# Fitting a minibinder to a methyltransferase surface

How can a small protein grip a surface where alanines and prolines, with little to offer but nonpolar contact, lie among charged side chains? That was the problem posed by this site on ribosomal RNA small subunit methyltransferase G from Paracoccus.

Target sequence: MTDVSRETKALAAYAALLRKWNPAINLVSPKTLDQIETRHVADSRALVAVAADAFGSWLDIGSGGGLPGLVVAIMRPDLTVTLVESDHRKSSFLRTAIRELGLENASVITGRVEHLDALFAANISARALAPLPLLMAYVARHLTASGRAWLMKGRNWRTEVSEARREWNFDLITHPSPTEPDAAILEITGIRHV

Starting minibinder: MDDLDYEALRRMSAAEAAAVVRRSELFRAFVRAARRGPAYLFMYFYDPDGEKVGRLGIRRIDVDIFLELALERARELGLRYRFEVRR

Structure prediction before any mutation:
Amino acid sequence: MTDVSRETKALAAYAALLRKWNPAINLVSPKTLDQIETRHVADSRALVAVAADAFGSWLDIGSGGGLPGLVVAIMRPDLTVTLVESDHRKSSFLRTAIRELGLENASVITGRVEHLDALFAANISARALAPLPLLMAYVARHLTASGRAWLMKGRNWRTEVSEARREWNFDLITHPSPTEPDAAILEITGIRHV
Amino acid sequence: MDDLDYEALRRMSAAEAAAVVRRSELFRAFVRAARRGPAYLFMYFYDPDGEKVGRLGIRRIDVDIFLELALERARELGLRYRFEVRR
Repeated sequence: MTDVSRETKALAAYAALLRKWNPAINLVSPKTLDQIETRHVADSRALVAVAADAFGSWLDIGSGGGLPGLVVAIMRPDLTVTLVESDHRKSSFLRTAIRELGLENASVITGRVEHLDALFAANISARALAPLPLLMAYVARHLTASGRAWLMKGRNWRTEVSEARREWNFDLITHPSPTEPDAAILEITGIRHV
Repeated sequence: MDDLDYEALRRMSAAEAAAVVRRSELFRAFVRAARRGPAYLFMYFYDPDGEKVGRLGIRRIDVDIFLELALERARELGLRYRFEVRR
């Protein structure tokens, strides 16, 4: 089986697992269940394409149903991916998905990211976890000094960046999202509280 | 080698621009590189002042999903862009 064929099958199997479990634990909005591949998975694939030059460790915080973290793990078997999720049912889903998809590069920590000792990740991703000012505190705690954060943000991202700058200094690249018109993927480095 | 007329591309619809890109020598070089090992068609985005505002590394398998969408997004945002084949 080629790497392309294996990845395609894994992404399809992941989408099927999301559909199967969603009625019980609300991994994605019920309104978007018929759009899992074309919206939820595609948005995460877009993040992987934005972060094509990333390497090393990858921490996905507030992972939920594994978006984007499990998509990163599937598409980049060379990255070491850790998913943090505080909800026990959601973290159980993540462990099931890792096992059923055969993902040797992924693991789950059940817990609140703000309560964990620093994880020293080279890359951090987040989707819909918190407004950017609060999210910056989580990122700053767990990101290495030279690390990069890849934060998926909706239409209010400019306002959130402005608010975050009141408490944080950071370098920012605002990658346009190919899949979401008003969204951006924020690449953040050099985080300092002062 | 980049044989694309970027001014002409930006005046086209995203679908027309994607078709032109797919027929280019740049894209043929990308396909050849992808046959020999991992390769990306990188798309770099620039604002009207020429400052880099982002990038997207498109794998061969991702072309059908992202090339047209990225071109449409660049049109909507008024961004300039360049392509590069990277391994």

The binder's first two strands and fourth helix faced the target's helix around Ala49, its strand at His175 and the loop that follows. Every structure and every verdict on binding came from computation, not measurement. Each variant was built on the baseline, the best design up to that point.

## 1. Binder positions 55, 56 and 73

Taken together, Arg55His, Leu56Pro and Arg73Ile were predicted to disfavor binding strongly. No reliable complex emerged. In the baseline's second strand, Arg55 formed salt bridges with target Asp53 and Glu187, while Leu56 rested on target Ala49, Val50 and Pro178. Proline may have distorted that strand, but the replacements could not be separated.

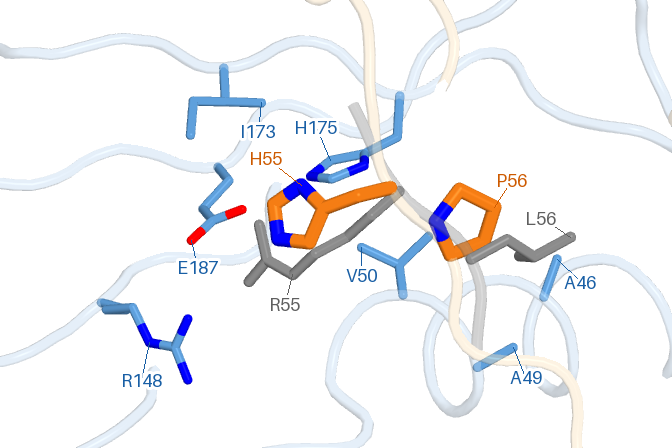
Arg55His and Leu56Pro near target Ala49, Val50, His175 and Glu187, with old side chains gray, new ones orange and target residues blue. Each close-up shows one of several predicted models, with close polar atoms joined by dashes; some don't hold up in repeat predictions, and the text doesn't count them.

## 2. Binder positions 55 and 59

For Arg55Leu with Arg59Phe, the computed outcome was sharply negative. The binder could not be placed with confidence. Neither nonpolar replacement could supply the earlier salt bridges, including the one from the binder's loop residue Arg59 to target Glu7.

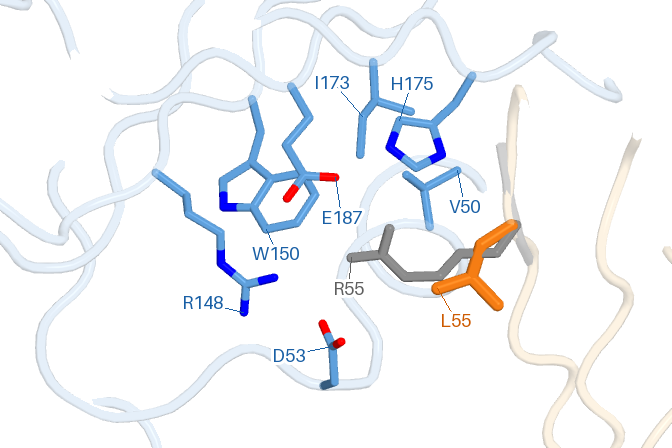
Arg55Leu, laid onto the earlier design's pose, near target Asp53, His175 and Glu187.

## 3. Binder positions 73 and 86

Arg73His with Arg86Gln gave much weaker predicted binding, and the pose was uncertain. From the binder's fourth helix, Arg73 had hydrogen-bonded to the backbone of target Ser177 and Pro178. Binder Arg86 had only grazed the target, making position 73 the likelier cause.

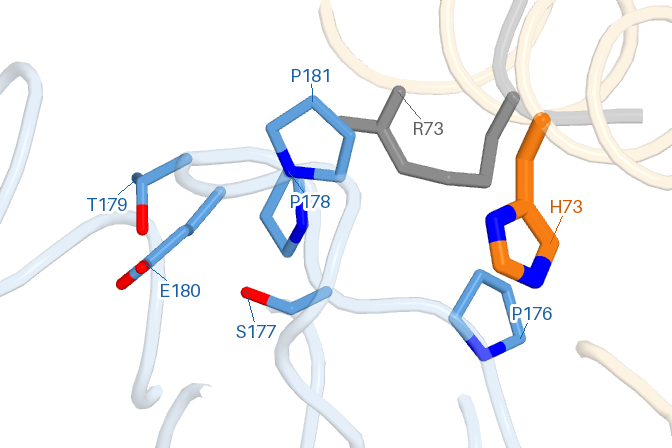
Arg73His beside the target loop from Pro176 to Pro181.

## 4. Binder positions 45 and 55

Phe45Asn with Arg55His appeared binding-neutral in the prediction. Binder His55 lost the salt bridges but kept its packing and backbone hydrogen bond with target His175, adding a bond to target Val50's backbone. Binder Asn45 let go of target Pro176, which binder Val53 and Leu77 now covered. These contacts perhaps compensated. The baseline stayed.

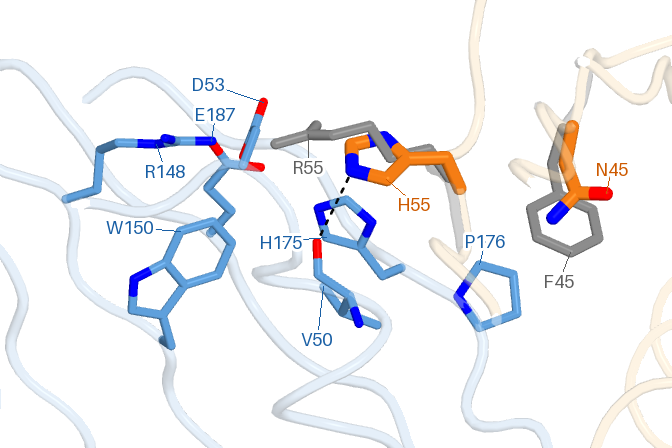
Arg55His and Phe45Asn near target Val50, Asp53, His175 and Pro176.

## 5. Binder positions 69 and 73

The computed outcome for Leu69Gln with Arg73Gln was heavily negative, with no dependable pose. Binder Leu69 had lain against target Pro178. A polar amide may have covered that ring poorly, although the neighboring arginine's contacts were changed too.

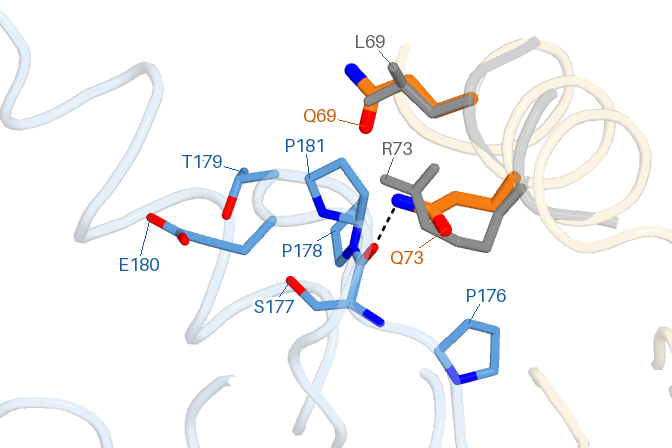
Arg73Gln and Leu69Gln beside target Ser177, Pro178 and Pro181.

## 6. Binder positions 56, 66 and 79

Leu56Phe, Phe66Trp and Leu79Lys produced far weaker modelled binding. The binder shifted: Phe56 left target Ala49 and Val50, Trp66 lost target Arg45, and Lys79 found no steady partner. Packing on target Ala52 and a salt bridge to target Asp53 also disappeared. The larger rings may have crowded the interface.

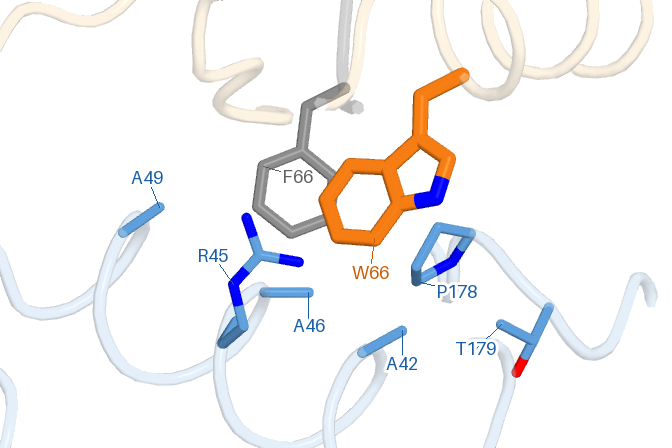
Phe66Trp near target Ala42, Arg45, Ala46 and Pro178.

## 7. Binder positions 42 and 77

Phe42Trp with Leu77Gln was predicted to favor binding. On the binder's first strand, the broader indole retained target Ala52 and reached target Asp53. Binder Gln77 traded a glancing contact for a hydrogen bond to target Pro181's backbone, and binder Leu79 settled onto target Pro176. Either replacement could have helped, and both entered the baseline.

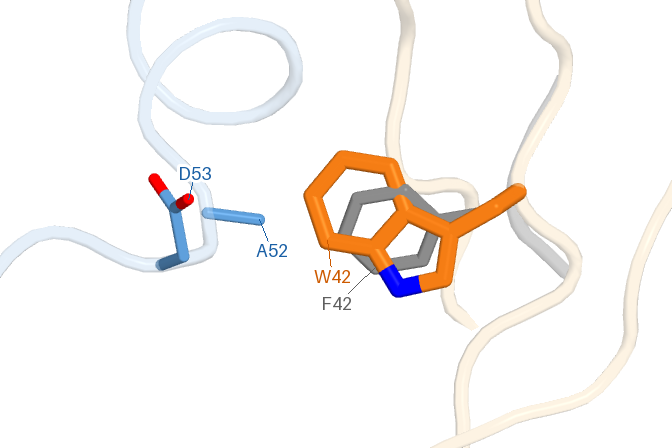
Phe42Trp beside target Ala52 and Asp53.

## 8. Binder positions 31 and 76

Val31Ala with Glu76Arg came out negative for computed binding. Binder position 31 had no steady target contact before or after, and Arg76 found none where glutamate had brushed target Pro181. Binder Arg73 switched backbone partners, from target Pro178 to Glu180 and Ala183. These contacts did not clearly explain the decline.

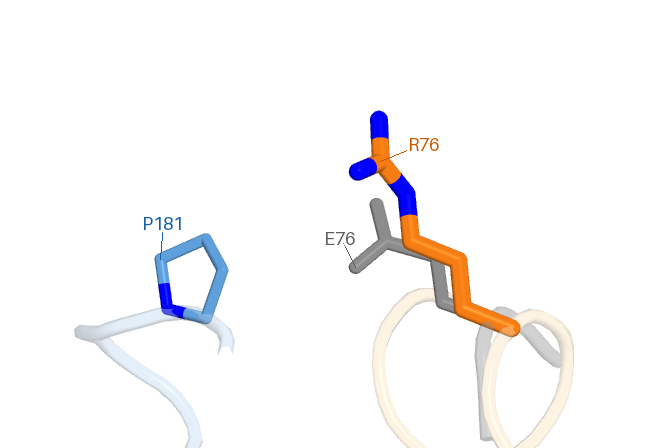
Glu76Arg near target Pro181.

## 9. Binder positions 66, 73 and 76

Predicted binding was much weaker with Phe66Leu, Arg73Glu and Glu76Lys. No trustworthy complex was obtained. Glutamate could not donate the hydrogen bonds that binder Arg73 had made, and its charge may have been unwelcome near target Glu180 and Asp182.

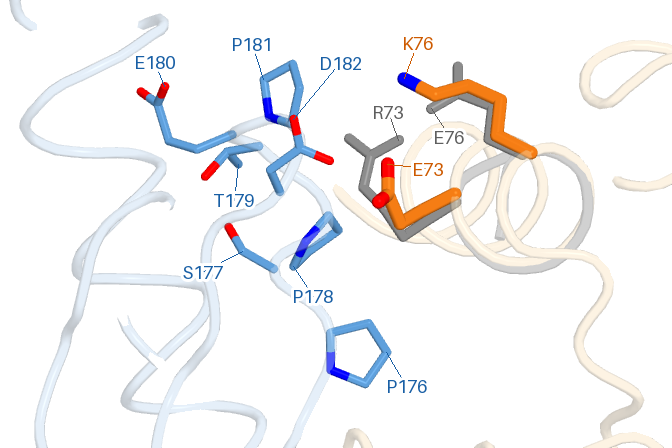
Arg73Glu and Glu76Lys near target Ser177, Glu180, Pro181 and Asp182.

## 10. Binder positions 65, 66 and 73

Ile65Phe, Phe66Leu and Arg73Gln together appeared to favor binding in the model. Binder Phe65 spread over target Ala42, Arg45 and Thr179, where isoleucine had scarcely reached Arg45. The smaller binder Leu66 kept only target Pro178, while Gln73 hydrogen-bonded to the backbone of target Ser177 and Pro181. All three were carried forward.

Glutamine was thus acceptable at binder position 73, which cast suspicion on Leu69Gln in variant 5.

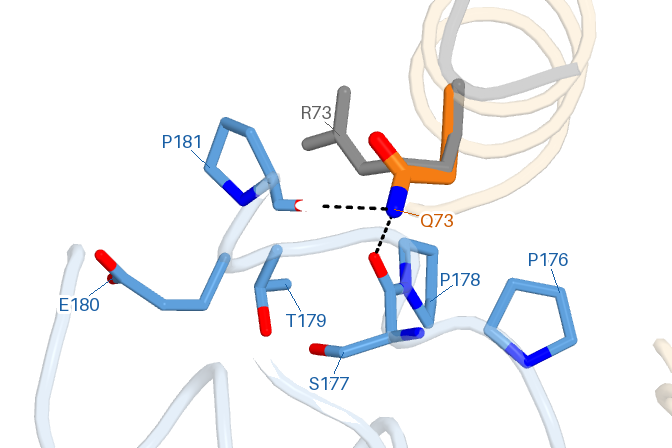
Arg73Gln beside target Ser177, Pro178 and Pro181.

## 11. Binder positions 65 and 79

For Phe65Leu with Leu79Phe, the computed outcome was negative. Binder Leu65 held target Ala42 and Arg45 but lost Thr179, and binder Leu66 slipped from target Pro178 to Ala46. Position 79 still touched target Pro176, so the ring's lost reach at 65 seemed the likelier explanation.

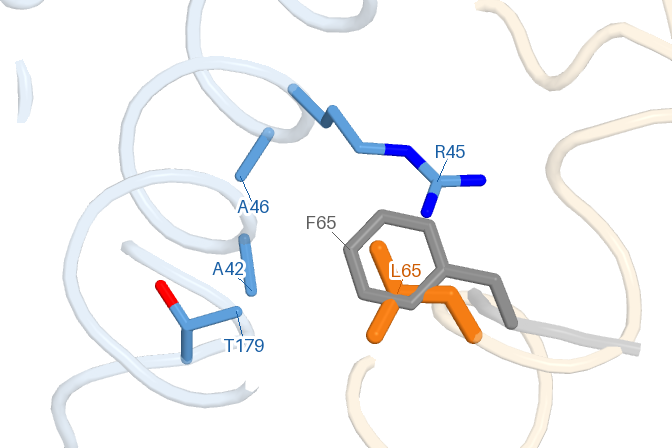
Phe65Leu near target Ala42, Arg45 and Thr179.

## 12. Binder positions 40 and 73

Tyr40Phe with Gln73Ser left predicted binding essentially unaltered. Binder Phe40 still lay on target Ala52 without the hydroxyl. Binder Ser73 gave up target Pro181 but kept the hydrogen bond to Ser177's backbone, which perhaps sufficed. Neither replacement was retained.

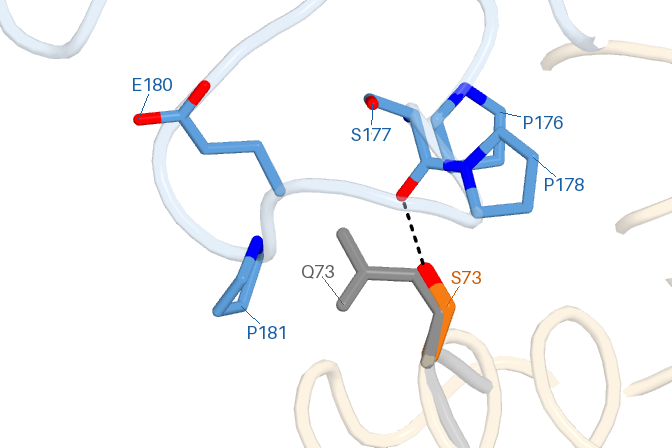
Gln73Ser beside target Ser177, Pro178 and Pro181.

## 13. Binder positions 42 and 55

Trp42Lys with Arg55Tyr was predicted to disfavor binding. Binder Lys42 gained a salt bridge to target Asp53 but abandoned Ala52. Binder Tyr55 kept target His175 and exchanged its salt bridges for a hydrogen bond to Glu187. Binder Leu56 and Leu69 both left target Pro178, and the new polar contacts apparently could not offset the losses.

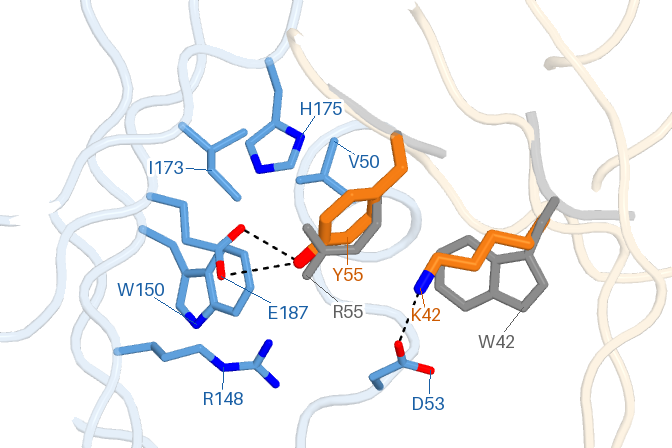
Arg55Tyr and Trp42Lys near target Asp53, His175 and Glu187.

## 14. Binder positions 61 and 76

Ile61Ala with Glu76Arg was positive for computed binding, and both joined the baseline. Binder Ala61 still touched target Val4. This time, binder Arg76 lay against target Pro181 and formed a salt bridge with Asp182. That pairing had been absent in variant 8, so the arginine's value probably depended on its surroundings, which now included Gln73.

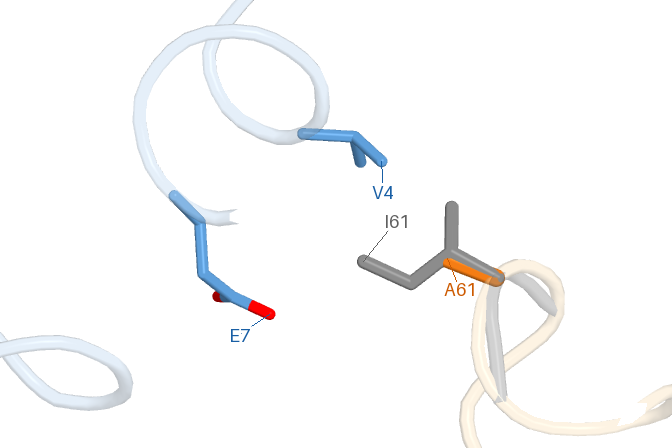
Ile61Ala near target Val4 and Glu7.

## 15. Binder positions 56 and 65

Leu56Phe with Phe65Leu gave far weaker predicted binding. Binder Phe56 lost target Ala49, Leu65 lost target Thr179, and Leu66 again left target Pro178. Phe65Leu had accompanied a smaller decline in variant 11, suggesting that the bulk at 56 added to the damage.

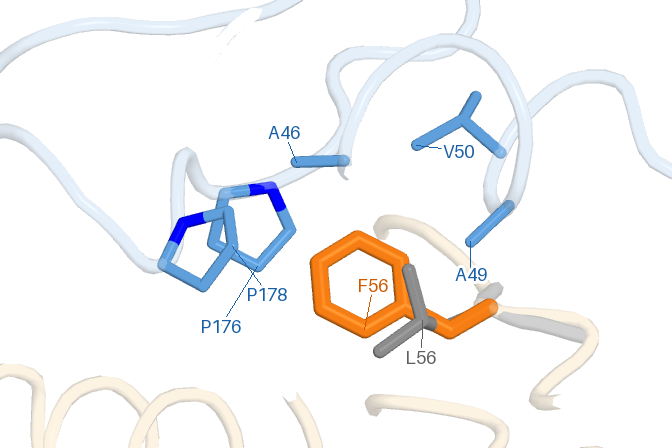
Leu56Phe near target Ala49, Val50 and Pro178.

## What the predictions favored

The best design was variant 14, combining Phe42Trp, Ile61Ala, Ile65Phe, Phe66Leu, Arg73Gln, Glu76Arg and Leu77Gln. Its modelled interface was confident, and its predicted binding was far better than the starting design's.

Final sequence: MDDLDYEALRRMSAAEAAAVVRRSELFRAFVRAARRGPAYLWMYFYDPDGEKVGRLGIRRADVDFLLELALEQARRQGLRYRFEVRR

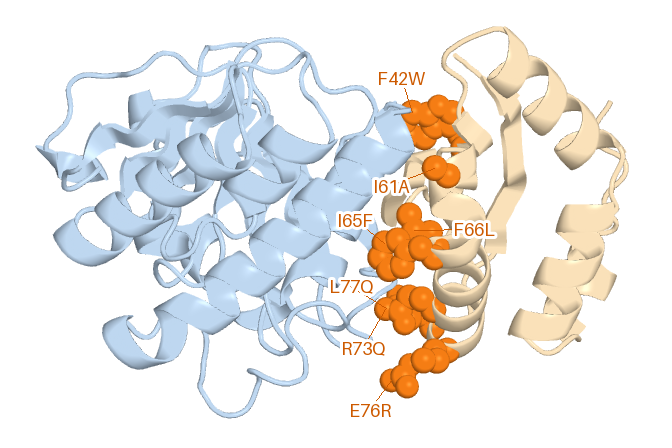
The final complex, with the target pale blue, the binder pale orange and side chains that differ from the start as orange spheres.

Since replacements always came in groups, individual preferences remained inferences. The predictions favored binder leucines at 56, 66 and 69 around target Pro178, phenylalanine at 65 reaching target Thr179, and aromatic rings at 40 and 42 over target Ala52. Backbone hydrogen bonds from binder positions 55 and 57 to target His175 and Ala49 persisted in the final design.

Around this core, the target appeared to suit a hydrogen-bond donor such as glutamine or serine at binder position 73, and arginine at 76 when it could reach target Asp182. Binder Arg55, Arg59 and Asp62 supplied complementary charges, though histidine was tolerated at 55 in one pairing. The predictions argued against proline or phenylalanine at binder position 56, a polar residue at 69, glutamate at 73, shrinking the ring at 65, and making both 55 and 59 nonpolar.